Biochemist: The target is the ascorbate-specific PTS system EIIA component from Actinomycetota: MADAGNAVVIDAVTGVPAGDWRAAITESCRPLLDAGAVTDRYPARCVELIEEHGPYVVLAPGLALAHARPEDGVKQLCLASATLAEPVEFGHADNDPVDLVLAFGSPDDAQHLGLLQALAEHLLTGLADTLRQSTDREQAIRALERVAHSVEQDAGDGT

The starting minibinder is: EEREIVREALRLARRLKREGKSLREIFRRVIEVALEMSDDDFADFVAIRVIAYLLEEGDEDFRR

The predicted pose of the binder on its target:
Amino acid sequence: MADAGNAVVIDAVTGVPAGDWRAAITESCRPLLDAGAVTDRYPARCVELIEEHGPYVVLAPGLALAHARPEDGVKQLCLASATLAEPVEFGHADNDPVDLVLAFGSPDDAQHLGLLQALAEHLLTGLADTLRQSTDREQAIRALERVAHSVEQDAGDGT
Amino acid sequence: EEREIVREALRLARRLKREGKSLREIFRRVIEVALEMSDDDFADFVAIRVIAYLLEEGDEDFRR
């Protein structure tokens, strides 16, 4: 396949062990790292941003969005869900503890905005509940593929 | 300064939602403001705060 660089990397993992929020972020990014969608710099940068700005990534009860900038080592559009084996405290006043982390990366600014928008739309229509209720990896991957499909349609239009 | 930028972005998002603007338009406008007032890293921070706001308000929309 000549278009491997345009392929979207999608994965979903459950039972993810993490002793603290740094491990939760790092392990949530691991499927993307293992697939070659991001470099080692990317999970490190995700942690640095949280250290700098606090747990801003915990945007709803139990839910965190692990991400950084396109220039922080993203090689291709990627998205994974990680359901943690035990809930983890990130230090957020209202939304702790976290049991679900969505890790994602975008290779350029246009796709980055598109992915944030697509995630917001799907989260508003129950994506987090769907992922928490998924009984196997393929079911979760199909839900994430719908998010990625939204980005690809927008990116094709947006130049 | 950064708290003021977040507050302004949330105010804008709230106004655009009341005006019936699409989620796409709200995000585009909020990111544009954040990039004008700060840098790319902070714009992402603002985007996450706006997503959180929209998720919270989505519950209220379903109470009708």
């Amino acid at each position: 396949m000549a278009d491997a660089g345009n392929a979207v990397v999608i994965d979903a993992v459950t039972g993810v062990p993490a002793g603290d929020w740094r491990a939760a972020i790092t392990e949530s990014c691991r499927p993307l790292l293992d697939a070659g969608a991001v470099t080692d710099r990317y999970p490190a940068r995700c942690v640095e941003l949280i250290e700098e700005h606090g747990p801003y990534v915990v945007l709803a009860p139990g839910l965190a969005l692990a991400h950084a900038r396109p220039e922080d080592g993203v090689k291709q559009l990627c998205l994974a869900s990680a359901t943690l084996a035990e809930p983890v405290e990130f230090g957020h006043a209202d939304n702790d503890p976290v049991d679900l982390v969505l890790a994602f990366g975008s290779p350029d600014d246009a796709q980055h905005l598109g992915l944030l928008q697509a995630l917001a739309e799907h989260l508003l229509t129950g994506l987090a509940d769907t992922l928490r209720q998924s009984t196997d990896r393929e079911q979760a991957i199909r839900a994430l593929e719908r998010v990625a499909h939204s980005v690809e349609q927008d990116a094709g239009d947006g130049t | 300064e950064e708290r003021e930028i977040v507050r302004e972005a949330l105010r804008l998002a709230r106004r655009l939602k009341r005006e019936g603007k699409s989620l796409r338009e709200i995000f585009r406008r909020v990111i544009e403001v954040a990039l004008e007032m700060s840098d790319d890293d902070f714009a992402d921070f603002v985007a996450i705060r706006v997503i959180a706001y929209l998720l919270e308000e989505g519950d209220e929309d379903f109470r009708r």

Structural biologist: Every structure and effect described here comes from computer modelling of the interface, not from measurement.

Biochemist: What does Leu23Lys + Asp44Ser + Phe45Tyr do to the binder?

Structural biologist: Predicted affinity falls. On helix 2, Lys23 loses leucine's contact with target Glu121. On helix 3, Ser44 keeps a hydrogen bond to target His112 but cannot form aspartate's salt bridge with Arg69, while Tyr45 keeps the same partners. The pose also shifts, blurring the cause.

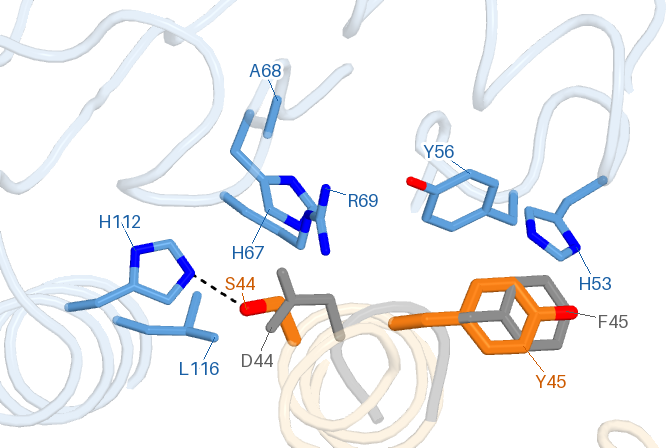
Asp44Ser and Phe45Tyr near target His53, Tyr56, Arg69 and His112, with old side chains gray, new ones orange and target residues blue. Dashes in these pictures mark polar contacts in a single prediction; only those that persist from model to model count as bonds in the text.

Biochemist: And Ile31Leu + Asp44Tyr + Leu54Asn?

Structural biologist: It also lowers predicted affinity. Tyr44 trades the salt bridge for packing against target His67, His112 and Leu116, while Leu31 only grazes Leu113 and Asn54 has no lasting contact. In the shifted pose, binder Ile48 leaves target Tyr56 and His67.

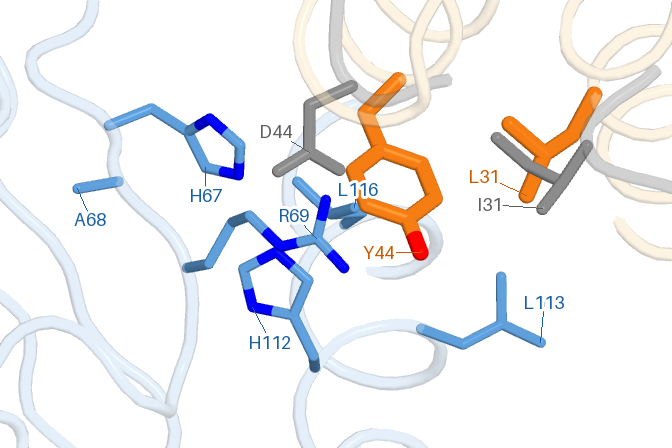
Asp44Tyr and Ile31Leu beside target His67, His112, Leu113 and Leu116.

Biochemist: What about Asp40Asn + Asp41Glu + Phe45Val, all on helix 3?

Structural biologist: Predicted affinity rises, and this mutant becomes the parent. The longer Glu41 keeps the salt bridge to target Arg45, reaches Leu49 and hydrogen-bonds to His53, which may outweigh approaching the like-charged Glu52. Val45 still covers target His53 and Tyr56, and Asn40 touches Arg69 without a salt bridge.

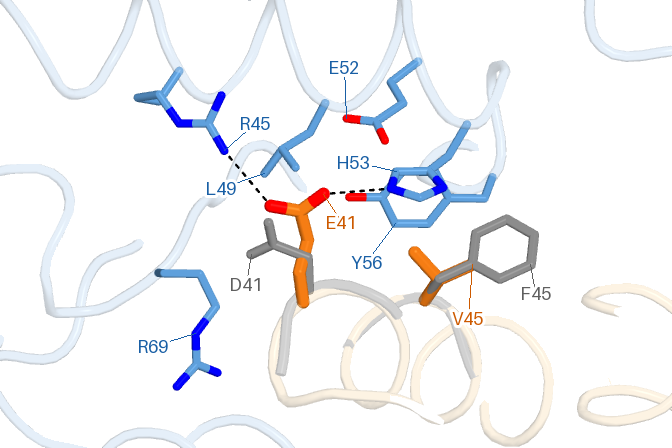
Asp41Glu and Phe45Val with target Arg45, Leu49, His53 and Tyr56.

Biochemist: How does Ile31Val + Ile51Arg fare?

Structural biologist: Predicted affinity falls steeply, with no reliable pose. The parent's Ile31 hardly meets the target, but Ile51 rests on target Leu59 and Ala120. A long, charged arginine on that nonpolar surface is the likelier problem.

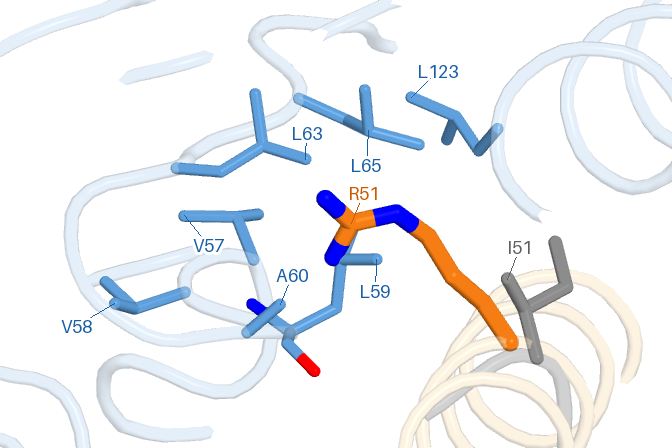
Ile51Arg overlaid on the parent's pose, near target Leu59, Leu65 and Leu123.

Biochemist: Next is Asp44Ile + Ala52Glu + Leu55Val.

Structural biologist: There is a large fall in predicted affinity, and the binder docks differently. Ile44 now meets target Leu65, Leu116, Leu119 and Ala120. Positions 52 and 55 lose their hold on target Leu59, and 55 also leaves Leu123 and Leu124. Adding charge and shortening a side chain probably spoil that hydrophobic fit.

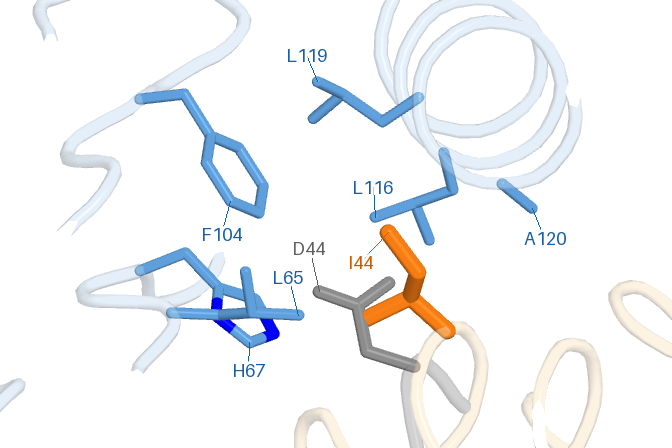
Asp44Ile near target Leu65, Leu116, Leu119 and Ala120, with the parent overlaid on the mutant's pose.

Biochemist: And Arg24Asn + Ile48Thr?

Structural biologist: Predicted affinity rises, making this the new parent. On helix 2, Asn24 gives up a salt bridge with target Asp154 and hydrogen-bonds to Gln117. Thr48 preserves isoleucine's packing on target Tyr56 and His67 and adds a hydrogen bond to His67. Its branched shape and hydroxyl seem suited to that partly polar spot, though either mutation could contribute.

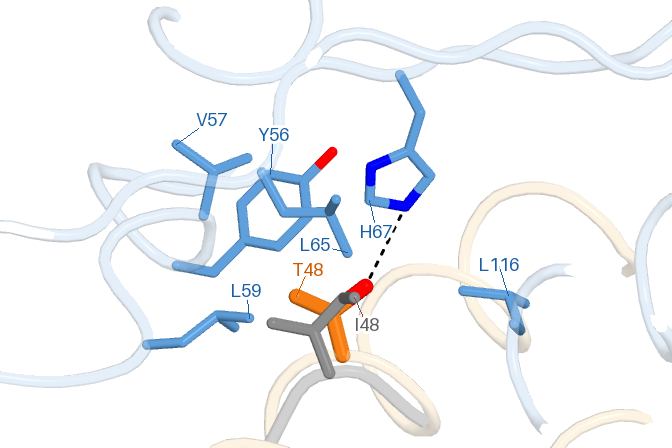
Ile48Thr beside target Tyr56 and His67.

Biochemist: What happens with Leu23Ser + Ile31Leu + Arg49Trp?

Structural biologist: Down goes predicted affinity. Leu31 gains contact with target Leu113, and Trp49 lies against Tyr56 as arginine does. But little Ser23 loses target Ala120 and Glu121, and binder Phe27 leaves Ala120 for Leu116. Lost packing there may explain it.

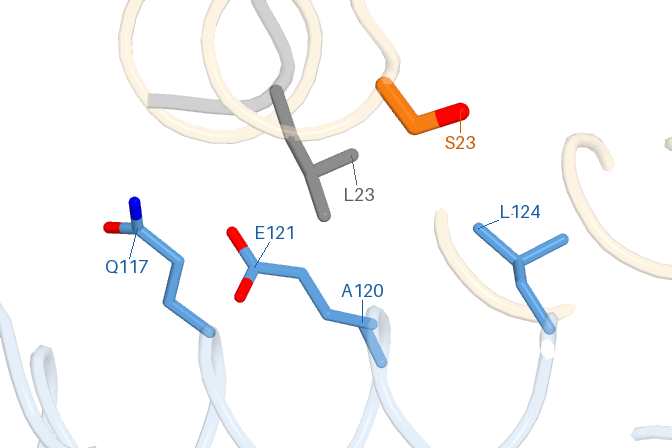
Leu23Ser near target Ala120, Glu121 and Leu124.

Biochemist: And Ile51Asn + Leu54Met + Leu55Ala?

Structural biologist: Predicted affinity falls heavily, and the binder's placement becomes uncertain. The parent's Leu54 is peripheral, but Ile51 covers target Ala120, and Leu55 covers Leu59, Leu123 and Leu124. Polar asparagine and short alanine presumably remove much of that hydrophobic contact.

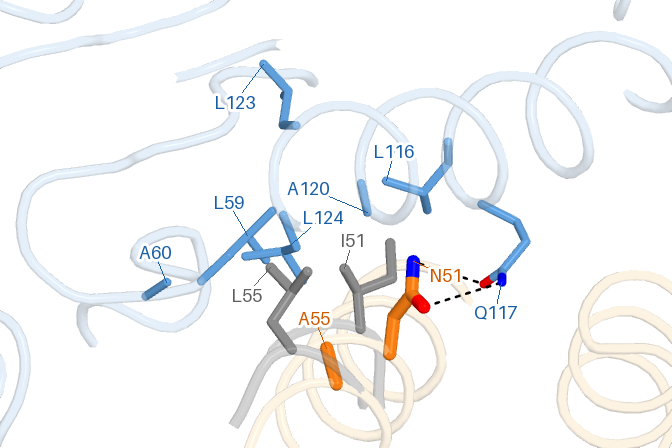
Leu55Ala and Ile51Asn with target Leu59, Ala120, Leu123 and Leu124.

Biochemist: What does Leu23Ala + Asn24Arg give?

Structural biologist: A fall in predicted affinity. Arg24 replaces the hydrogen bond to target Gln117 with a salt bridge to Glu121, while Ala23 loses Ala120 and Glu121. The new charge pair apparently cannot make up for the missing leucine.

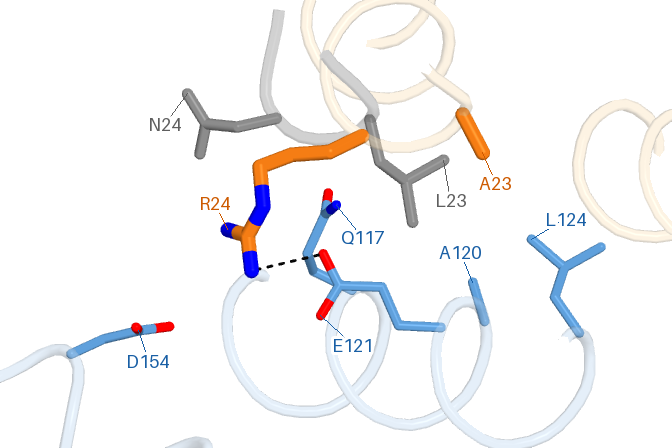
Asn24Arg and Leu23Ala near target Gln117, Ala120 and Glu121.

Biochemist: And Leu23Ala + Asn24Arg + Phe62Leu?

Structural biologist: Predicted affinity again falls below the parent's. Arg24 pairs with both target Glu121 and Asp154, yet Ala23 and Phe27 lose Ala120. Position 62, near the binder's end, gives up only a glancing contact with target Leu124.

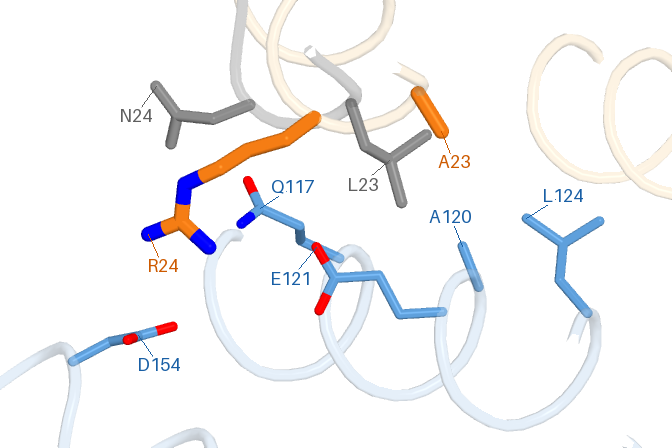
Asn24Arg and Leu23Ala with target Ala120, Glu121 and Asp154.

Biochemist: How about Phe27Tyr + Asp44Ser + Thr48Gln?

Structural biologist: Predicted affinity falls sharply, leaving no trustworthy pose. The parent's Phe27 lies on target Gln117 and Ala120, Asp44 pairs with Arg69, and Thr48 bonds to His67. An added hydroxyl, a lost charge and a longer side chain could each disturb these contacts.

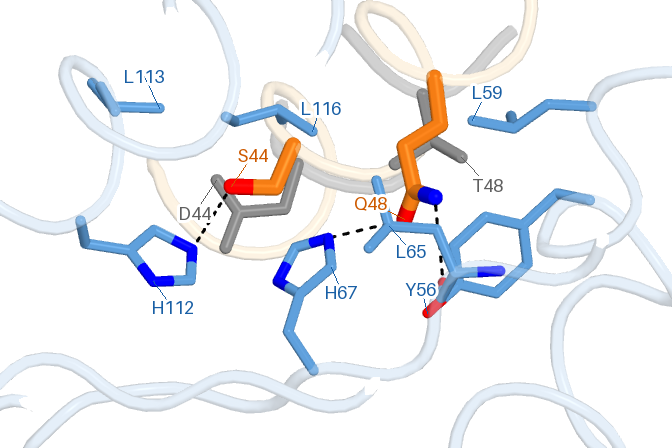
Thr48Gln and Asp44Ser near target Tyr56, His67 and His112.

Biochemist: What of Glu1Ser + Asp44Trp + Gly58His?

Structural biologist: This mutant raises predicted affinity and takes over as parent. Trp44 abandons the salt bridge with target Arg69 and spreads its broad ring across Asp109, His112, Leu113 and Leu116. His58, late in helix 3, packs against target Leu124 and hydrogen-bonds to its backbone, where glycine offers little. Ser1 makes no steady contact, so the other two plausibly supply the gain.

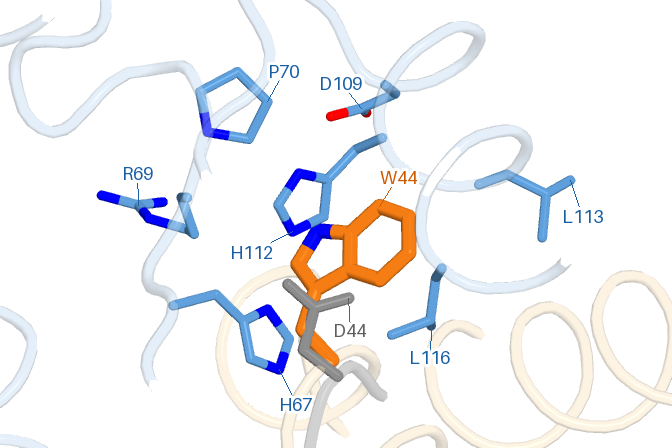
Asp44Trp with target Asp109, His112, Leu113 and Leu116.

Biochemist: And Asn24Arg + Arg28Gln, on helix 2?

Structural biologist: Predicted affinity holds about level, and the parent stays. Arg24 still touches target Gln117, exchanging the hydrogen bond for a salt bridge with Asp154. Position 28 only brushes target Leu113 either way. This hints that Ala23, more than Arg24, explains the earlier falls when they are combined.

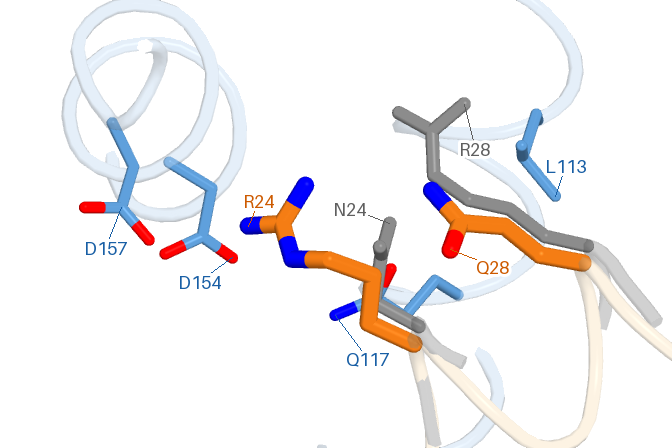
Asn24Arg and Arg28Gln near target Leu113, Gln117 and Asp154.

Biochemist: What does Glu2Val + Glu41Gln + Ala52Arg do?

Structural biologist: Predicted affinity falls a long way, with no dependable pose. In the parent, Glu2 on helix 1 hydrogen-bonds to target His53, Glu41 forms salt bridges with Arg45 and Arg69, and Ala52 sits against Leu59. Valine and glutamine cannot make those respective bonds, and arginine may crowd Leu59.

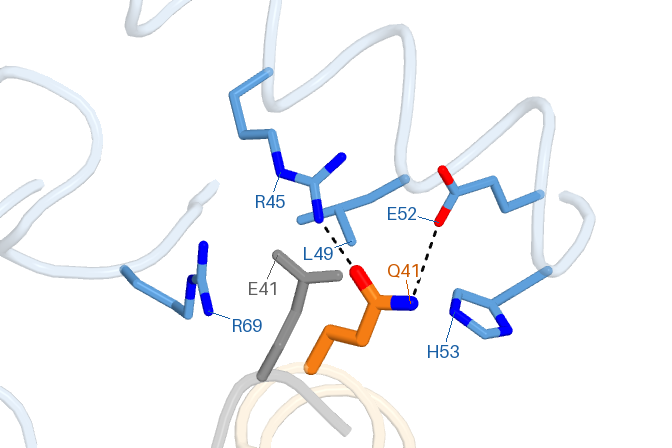
Glu41Gln near target Arg45, Leu49, His53 and Arg69.

Biochemist: And Leu23Arg + Phe42Leu + Ile51Pro?

Structural biologist: The fall in predicted affinity is large, and no convincing pose emerges. Proline probably distorts helix 3 just where Ile51 meets target Leu59, Leu116 and Ala120. Leu23's packing on target Ala120 and Phe42's on His53 are also at stake.

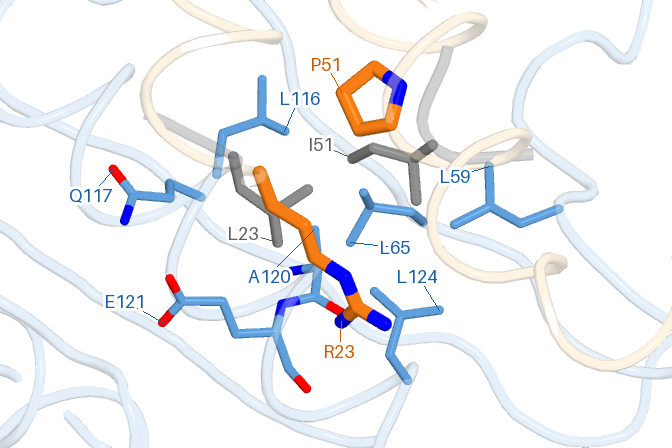
Ile51Pro and Leu23Arg overlaid on the parent's pose, near target Leu59, Leu116, Ala120 and Glu121.

Biochemist: How does Val6Ile + Leu23Ala + Asn40Asp compare?

Structural biologist: Predicted affinity falls. Position 6 stays off the interface, while Ala23 again loses target Ala120 and Glu121. Asp40 brings negative charge close to target Glu71 and Asp109, so repulsion may compound the lost packing.

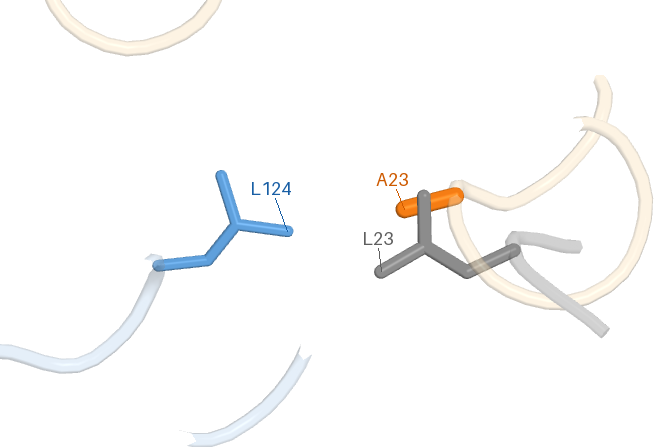
Leu23Ala beside target Leu124, with the parent overlaid on the mutant's pose.

Biochemist: And Phe27Trp + Val45Asp + Ala47Ile?

Structural biologist: Predicted affinity falls steeply, and the pose is unresolved. Larger side chains may not fit where Phe27 meets target Leu113, Gln117 and Ala120, or where Ala47 skims Leu116. Asp45 also puts a charge where valine covers target His53 and Tyr56.

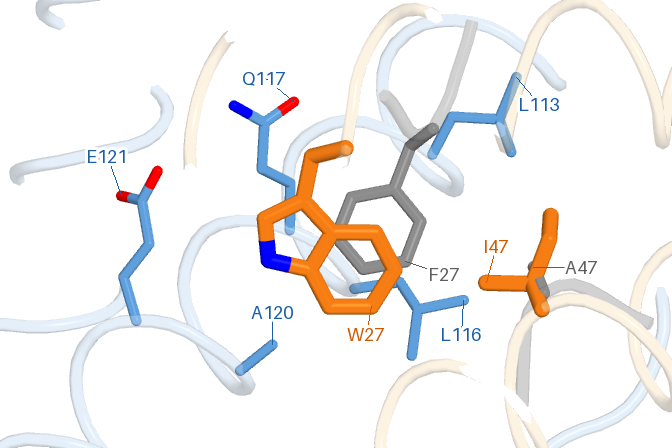
Phe27Trp and Ala47Ile near target Leu113, Leu116, Gln117 and Ala120.

Biochemist: Which design comes out best overall?

Structural biologist: The one carrying Glu1Ser + Arg24Asn + Asp40Asn + Asp41Glu + Asp44Trp + Phe45Val + Ile48Thr + Gly58His. Its interface is confidently modelled, and its predicted affinity is far above the starting design's.

Its sequence is: SEREIVREALRLARRLKREGKSLNEIFRRVIEVALEMSDNEFAWVVATRVIAYLLEEHDEDFRR

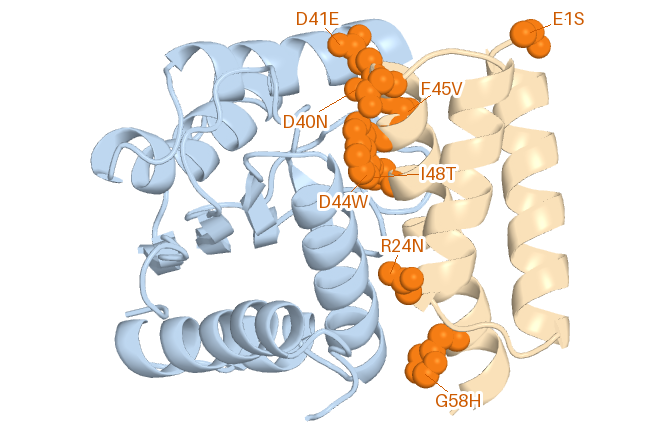
The final complex, with the target pale blue, the binder pale orange and side chains that differ from the start as orange spheres.

Biochemist: So what does this target want from a binder?

Structural biologist: Mutations always come in groups here, so individual preferences are inferences. The predictions favor hydrophobic packing from helices 2 and 3: binder Leu23 and Phe27 around target Ala120, and Ile51, a small Ala52 and Leu55 around target Leu59. They also favor a broad Trp44 against target His112, Leu113 and Leu116, and a compact Val45 on His53 and Tyr56.

The favored polar contacts are binder Glu41 with target Arg45 and Arg69, Thr48 with His67, and His58 with the Leu124 backbone. Binder position 24 appears to accept asparagine or arginine. The predictions argue against shrinking binder residues 23 or 55, putting charge at 45, 51 or 52, placing proline at 51, or setting an acid at 40 beside the target's own acids.